# Reshaping a minibinder against Memar_1556

Our target was Memar_1556, a UPF0200 protein from Methanoculleus marisnigri. The site comprised a β-strand and a neighbouring helix bearing both charged and nonpolar side chains.

Target sequence: MKVIGIVGMPASGKGEASRIARDLGIPVVVMGDAIRERVKEAGLPPTDANFGAIAGKLRADLGMDAIARITIPRIEATGAPVALVDGIRGDYEVATFRDHFPDFTLIGIDSSFTTRYRRLKNRGRSDDSLTPEELRARDERELGWGLGRALEQADCRVTNEASLEEFAAEIRALLCRLGGREE

Starting binder, 81 residues: MTAEQRRRYQRELARADRLARRLRRRYRTGINFSLEVGLRRSGSLSYRFFARTPSGRRFAYISYSFEALERYAERFFRRHR

Every structure and outcome here was predicted by computer, and none was tested experimentally.

At the start, the binder's third strand paired with the target's strand, while its first two strands faced the helix. Each trial mutated the best design so far, which we will call the reference.

## Trial 1: R40H/A68K

Binder Arg40 lay against target Glu166 and formed a salt bridge with Glu170; binder Ala68 had no lasting contact. As a result of R40H/A68K, predicted affinity rose, and this became the reference.

His40 rested on both glutamates and hydrogen-bonded to Glu170, while binder Arg41 gained a salt bridge to target Glu165. Lys68 stayed clear, so the compact histidine seemed the likelier contributor, though it was never tested alone.

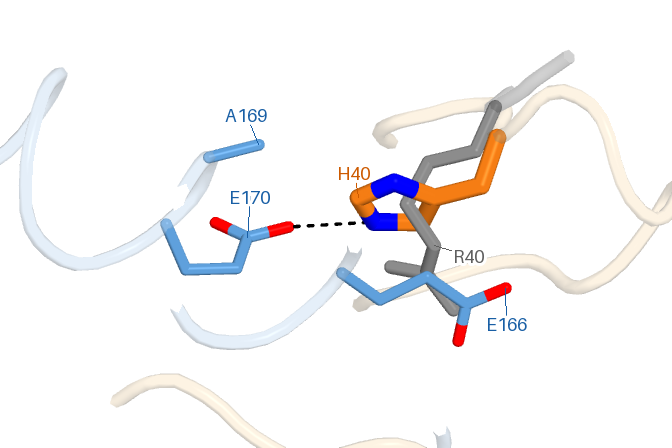
R40H, with the old side chain gray, the new one orange, and target Glu166, Ala169 and Glu170 blue. Only one of the repeated predictions is pictured each time, with dashes for its possible hydrogen bonds; the text counts only contacts that most of the models share.

## Trial 2: E36D/R48H

Binder Glu36 and Arg48 formed salt bridges with target Arg177 and Glu170, respectively. The variant was predicted to bind about as strongly as the reference, which stayed.

The shorter Asp36 lost contact, while His48 hydrogen-bonded to Glu170. Apparently neither bridge was essential, perhaps because water competes well for surface charges.

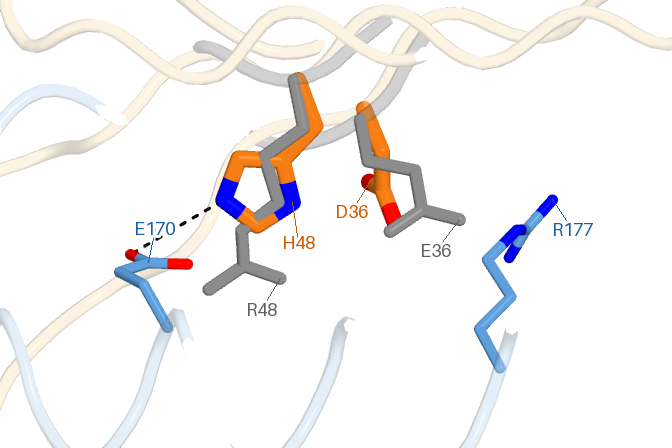
R48H and E36D with target Glu170 and Arg177.

## Trial 3: F50D/Y61E/I62Y/Y72R

Binder Phe50 leaned on target Arg177, and binder Tyr61 on target Arg157. The binder's Ile62 paired with the target strand and touched its Val158 and Glu170, while binder Tyr72 grazed target Asp155. The verdict: predicted affinity fell far below the reference.

No reliable pose emerged. Placing acids and a bulkier side chain in and around the paired strand may have disrupted it, but no single mutation could be blamed.

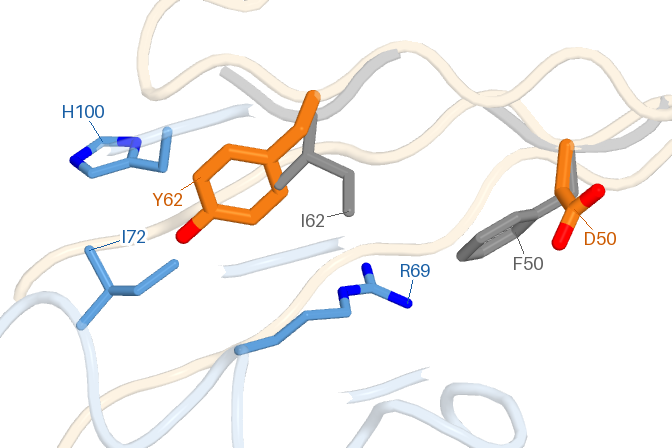
I62Y and F50D with target Arg69, Ile72 and His100, the old binder overlaid on the new pose.

## Trial 4: N32D/F50W/R58Q

Binder Asn32 had no steady partner, and Phe50 touched the target's Arg177. Binder Arg58 hydrogen-bonded to that arginine's backbone and met target Leu178. When these mutations entered the reference, predicted binding improved slightly, and all were carried forward.

Trp50 reached target Leu174 as well as Arg177, Gln58 kept only Leu178, and Asp32 remained free. The larger ring plausibly covered more nonpolar surface.

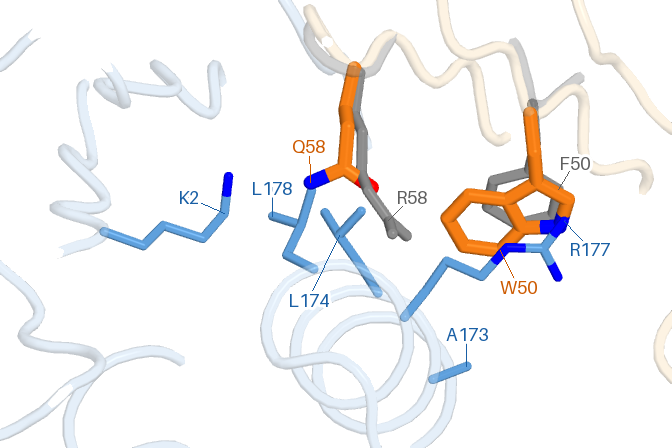
R58Q and F50W with target Leu174, Arg177 and Leu178.

## Trial 5: E36Y/W50D/Q58D

Binder Glu36 paired with target Arg177, while binder Trp50 and Gln58 together covered target Leu174, Arg177 and Leu178. This variant was flagged as probably far looser than the reference.

Asp50 and Asp58 made salt bridges to target Arg177 and Lys2, but Tyr36 lost contact, and binder His40 and Arg48 loosened their hold on target Glu170. New charge pairs apparently could not repay those losses and the cost of putting carboxylates beside leucines.

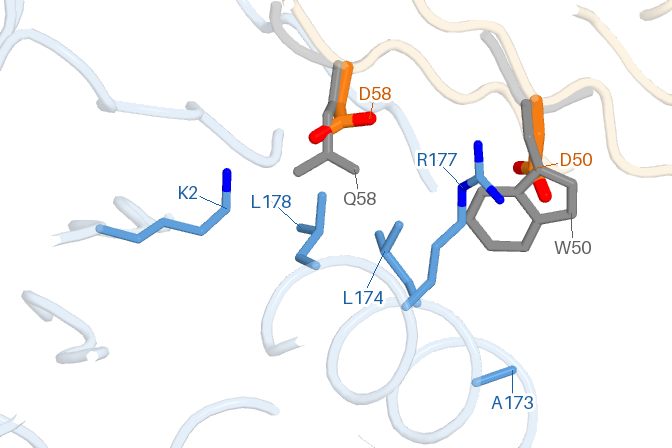
Q58D and W50D with target Lys2, Leu174, Arg177 and Leu178.

## Trial 6: R48H/Q58Y

Binder Arg48 bridged to target Glu170, and binder Gln58 touched target Leu178. Due to R48H/Q58Y, the modelled interaction was undermined, so the reference stood.

His48 hydrogen-bonded to Glu170, and Tyr58 lay against target Arg177 and Leu178. Since R48H had been tolerated in another combination, suspicion fell on the tyrosine, though its contacts did not explain the loss.

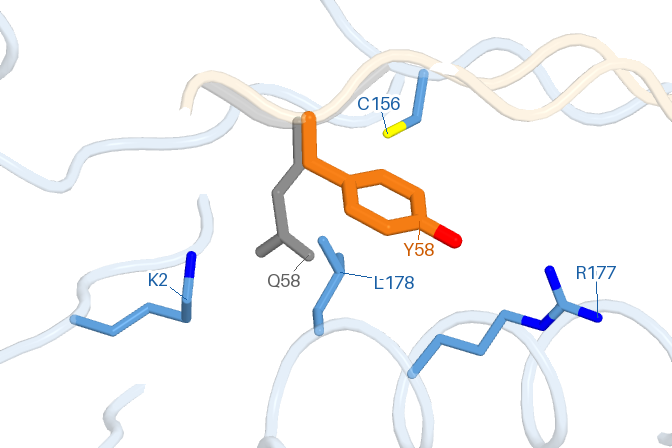
Q58Y with target Lys2, Cys156, Arg177 and Leu178.

## Trial 7: S42D/W50F/A60S/Y64K

Binder Ser42 hydrogen-bonded to target Glu166, and binder Trp50 covered target Leu174 and Arg177. Binder Ala60 sat in the strand pairing against target Cys156, and binder Tyr64 touched target Thr159 and Ala162. As a result of these mutations, much predicted affinity was lost.

The binder shifted to a different pose, with its Phe50 on target Asp48 and its Asp42 and Lys64 unengaged. An acid near Glu166 or a hydroxyl against Cys156 may have disfavored the original site.

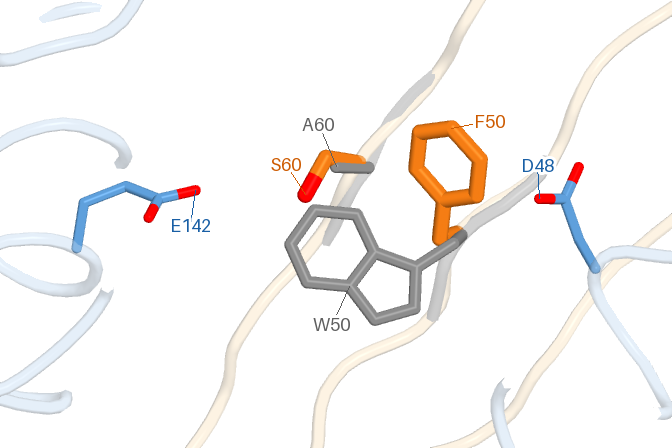
A60S and W50F with target Asp48 and Glu142, the old binder overlaid on the new pose.

## Trial 8: R41D/S46F/Y64P

Binder Arg41 bridged to target Glu165, binder Ser46 hydrogen-bonded to target Glu170, and binder Tyr64 met target Thr159 and Ala162. In the prediction, this variant bound about as strongly as the reference and was not adopted.

Asp41 lost contact, Phe46 rested against Glu170, and Pro64 kept Thr159. These positions seemed forgiving, although gains and losses could have cancelled.

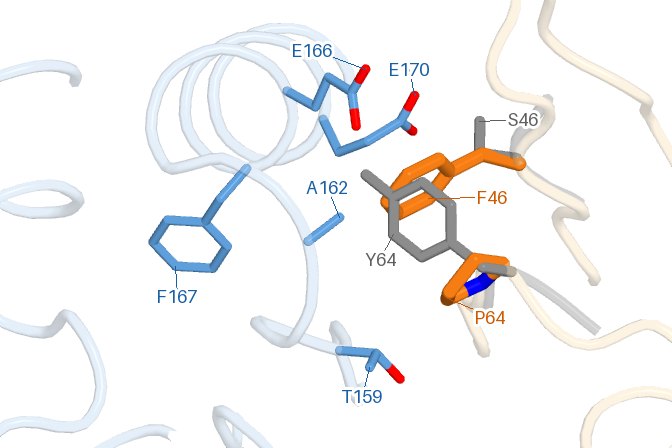
Y64P and S46F with target Thr159, Ala162 and Glu170.

## Trial 9: S42N/Y64F

Here the binder's Ser42 hydrogen-bonded to target Glu166, and its Tyr64 lay on target Thr159 and Ala162. The verdict: predicted affinity was retained, with no change of reference.

Asn42 only brushed Glu166. Phe64 contacted target Ala162, Glu166 and Glu170, and binder Ser46 also settled against that last glutamate. Added packing may have offset the lost hydrogen bond.

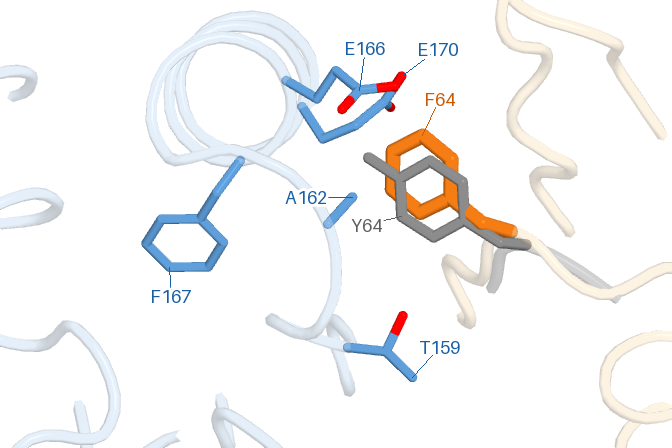
Y64F with target Thr159, Ala162, Glu166 and Glu170.

## Trial 10: A60I/I62H/Y64H

Binder Ala60 and Ile62 made the backbone hydrogen bonds to target Asp155, Arg157 and Thr159; binder Tyr64 touched target Thr159 and Ala162. When these mutations were introduced, predicted binding declined.

Ile60 reached target Leu174 and His64 kept the old contacts, but His62 altered the bonding to Thr159. Binder His40 and Ser46 also lost their hydrogen bonds to target Glu170. Bulkier or more polar residues on this strand may have nudged the sheet away from the helix.

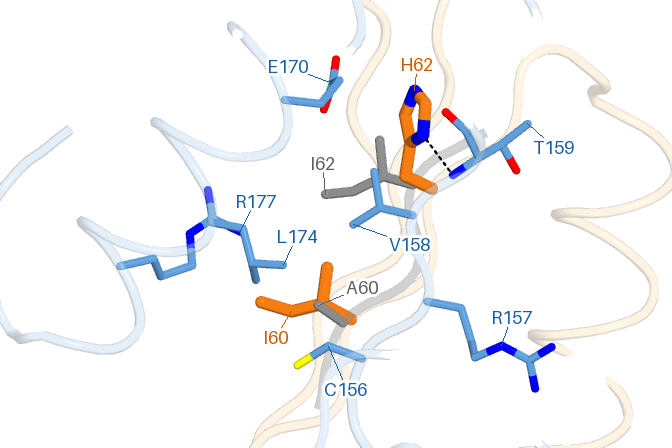
I62H and A60I with target Cys156, Val158, Thr159, Glu170 and Leu174.

## Trial 11: G30P/W50F/Q58R

Binder Gly30 lay in a loop without lasting contact, while Trp50 and Gln58 covered the target's Leu174, Arg177 and Leu178. This variant was flagged as probably indistinguishable from the reference, which remained.

Pro30 stayed clear and Phe50 gave up Leu174. Arg58 regained its bond to the Arg177 backbone and bridged to target Glu183, but approached the target's positive Lys2. Restoring these starting residues suggested that any advantage of tryptophan and glutamine was small.

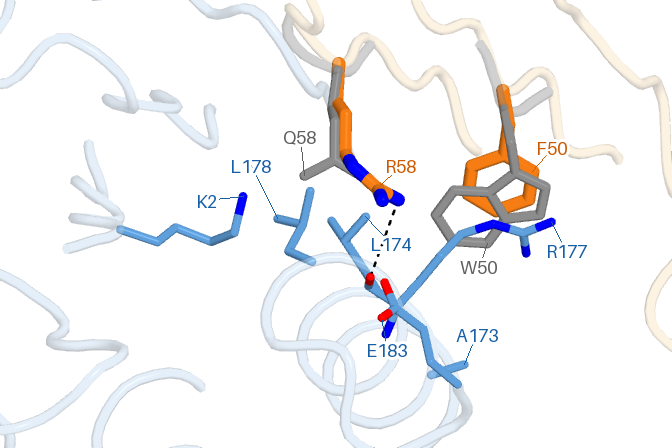
Q58R and W50F with target Lys2, Leu174, Arg177, Leu178 and Glu183.

## Trial 12: E4A/G38A/F59Y/Y64F

Binder Glu4 and Gly38 had no steady contacts; its Phe59 touched target Asp155, and its Tyr64 target Thr159 and Ala162. Due to these mutations, the modelled interaction was slightly reinforced, giving a new reference.

Ala4 remained free, Ala38 grazed target Glu170, and Tyr59 kept Asp155. Phe64 again met target Ala162, Glu166 and Glu170. Binder Ser46 nestled against Glu170, and binder Arg48 gained a bridge to target Glu183. Phe64 may have helped with binder Ser42 intact, but its contribution was not isolated.

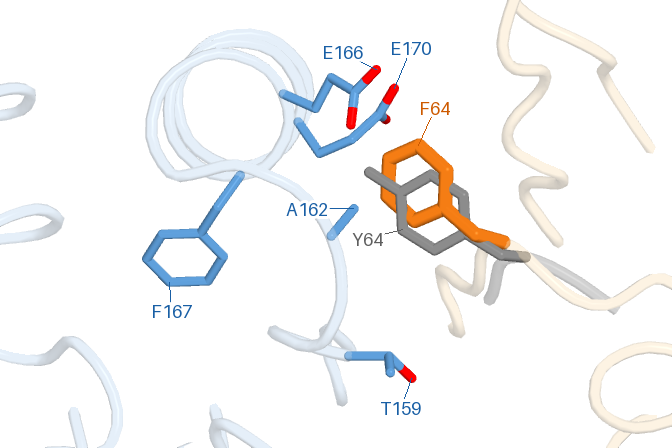
Y64F with target Ala162, Glu166, Phe167 and Glu170.

## Trial 13: L13K/S34T/S46A/R75N

Binder Leu13 and Arg75 lay outside the interface; its Ser34 skimmed target Arg177, and its Ser46 hydrogen-bonded to target Glu170. As a result of the mutations, predicted affinity was neither gained nor lost, and the reference stayed.

Thr34 hydrogen-bonded to Arg177, while Ala46 still touched Glu170 without a hydroxyl to offer. One hydrogen bond may simply have replaced another.

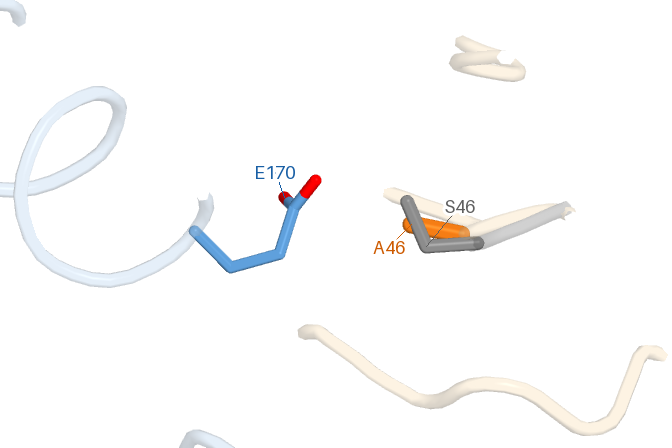
S46A with target Glu170.

## Trial 14: Y61D/I62L/F64W

The binder's Tyr61 lay on target Arg157, its Ile62 on target Val158 and Glu170, and its Phe64 at the start of the target helix. This variant was predicted to bind far less strongly than the reference.

Its placement was too uncertain to read contacts. Aspartate suits strands poorly, and leucine lacks isoleucine's β-branching, so the pairing may have suffered; tryptophan's bulk could also have contributed.

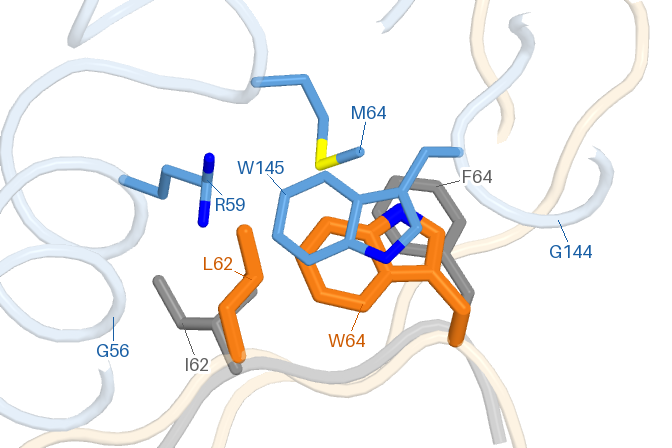
I62L and F64W with target Arg59, Met64 and Trp145, the old binder overlaid on the new pose.

## Trial 15: Q58L/Y59K/A60F/S63L

Binder Gln58, Tyr59 and Ala60 touched target Leu178, Asp155 and Cys156, respectively, and binder Ser63 brushed target Thr159. The verdict: predicted affinity was greatly diminished versus the reference.

Again, no trustworthy pose appeared. Phenylalanine in alanine's small space could have pushed the strands apart, though the accompanying mutations left that uncertain.

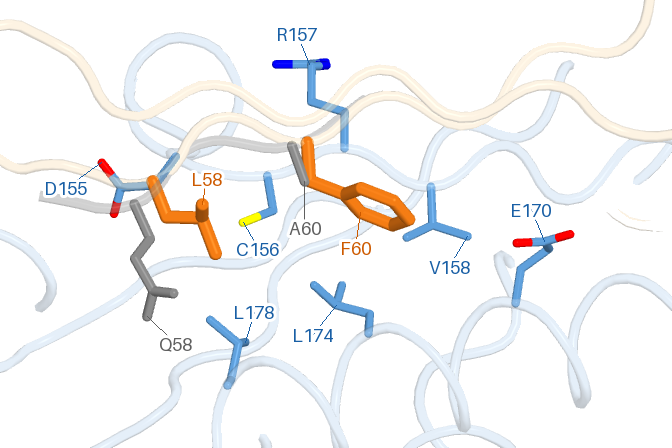
A60F and Q58L with target Asp155, Cys156, Leu174 and Leu178.

## What this target wants

The best design came from trial 12. It carried E4A/N32D/G38A/R40H/F50W/R58Q/F59Y/Y64F/A68K and was predicted to bind far better than the start.

Final sequence: MTAAQRRRYQRELARADRLARRLRRRYRTGIDFSLEVALHRSGSLSYRFWARTPSGRQYAYISFSFEKLERYAERFFRRHR

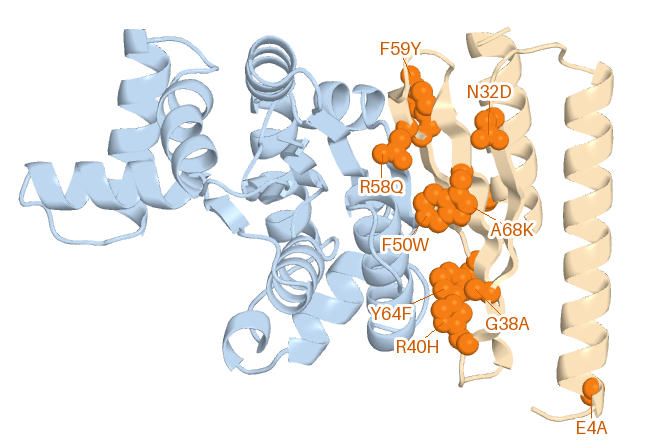
The final complex, with the target pale blue, the binder pale orange, and side chains differing from the start as orange spheres.

So, what did the predictions favor? First, a binder strand paired with target Asp155 through Thr159, with small Ala60, β-branched Ile62 and aromatics at 59 and 61. Every variant that changed binder position 60 or 62 fared worse, although always alongside other mutations.

Second, they favored hydrogen-bond donors and positive charges facing target Glu165, Glu166 and Glu170, supplied by binder His40, Arg41, Arg48 and serines 42, 44 and 46. Several of these contacts appeared replaceable. Third, they favored an aromatic at binder position 50 over target Arg177, with glutamine or arginine at binder position 58. Phenylalanine suited binder position 64, though a ring of that size was not required.

The predictions argued against acids beside the target's leucines, even when salt bridges formed, and against crowding the paired strand or adding charge to its middle.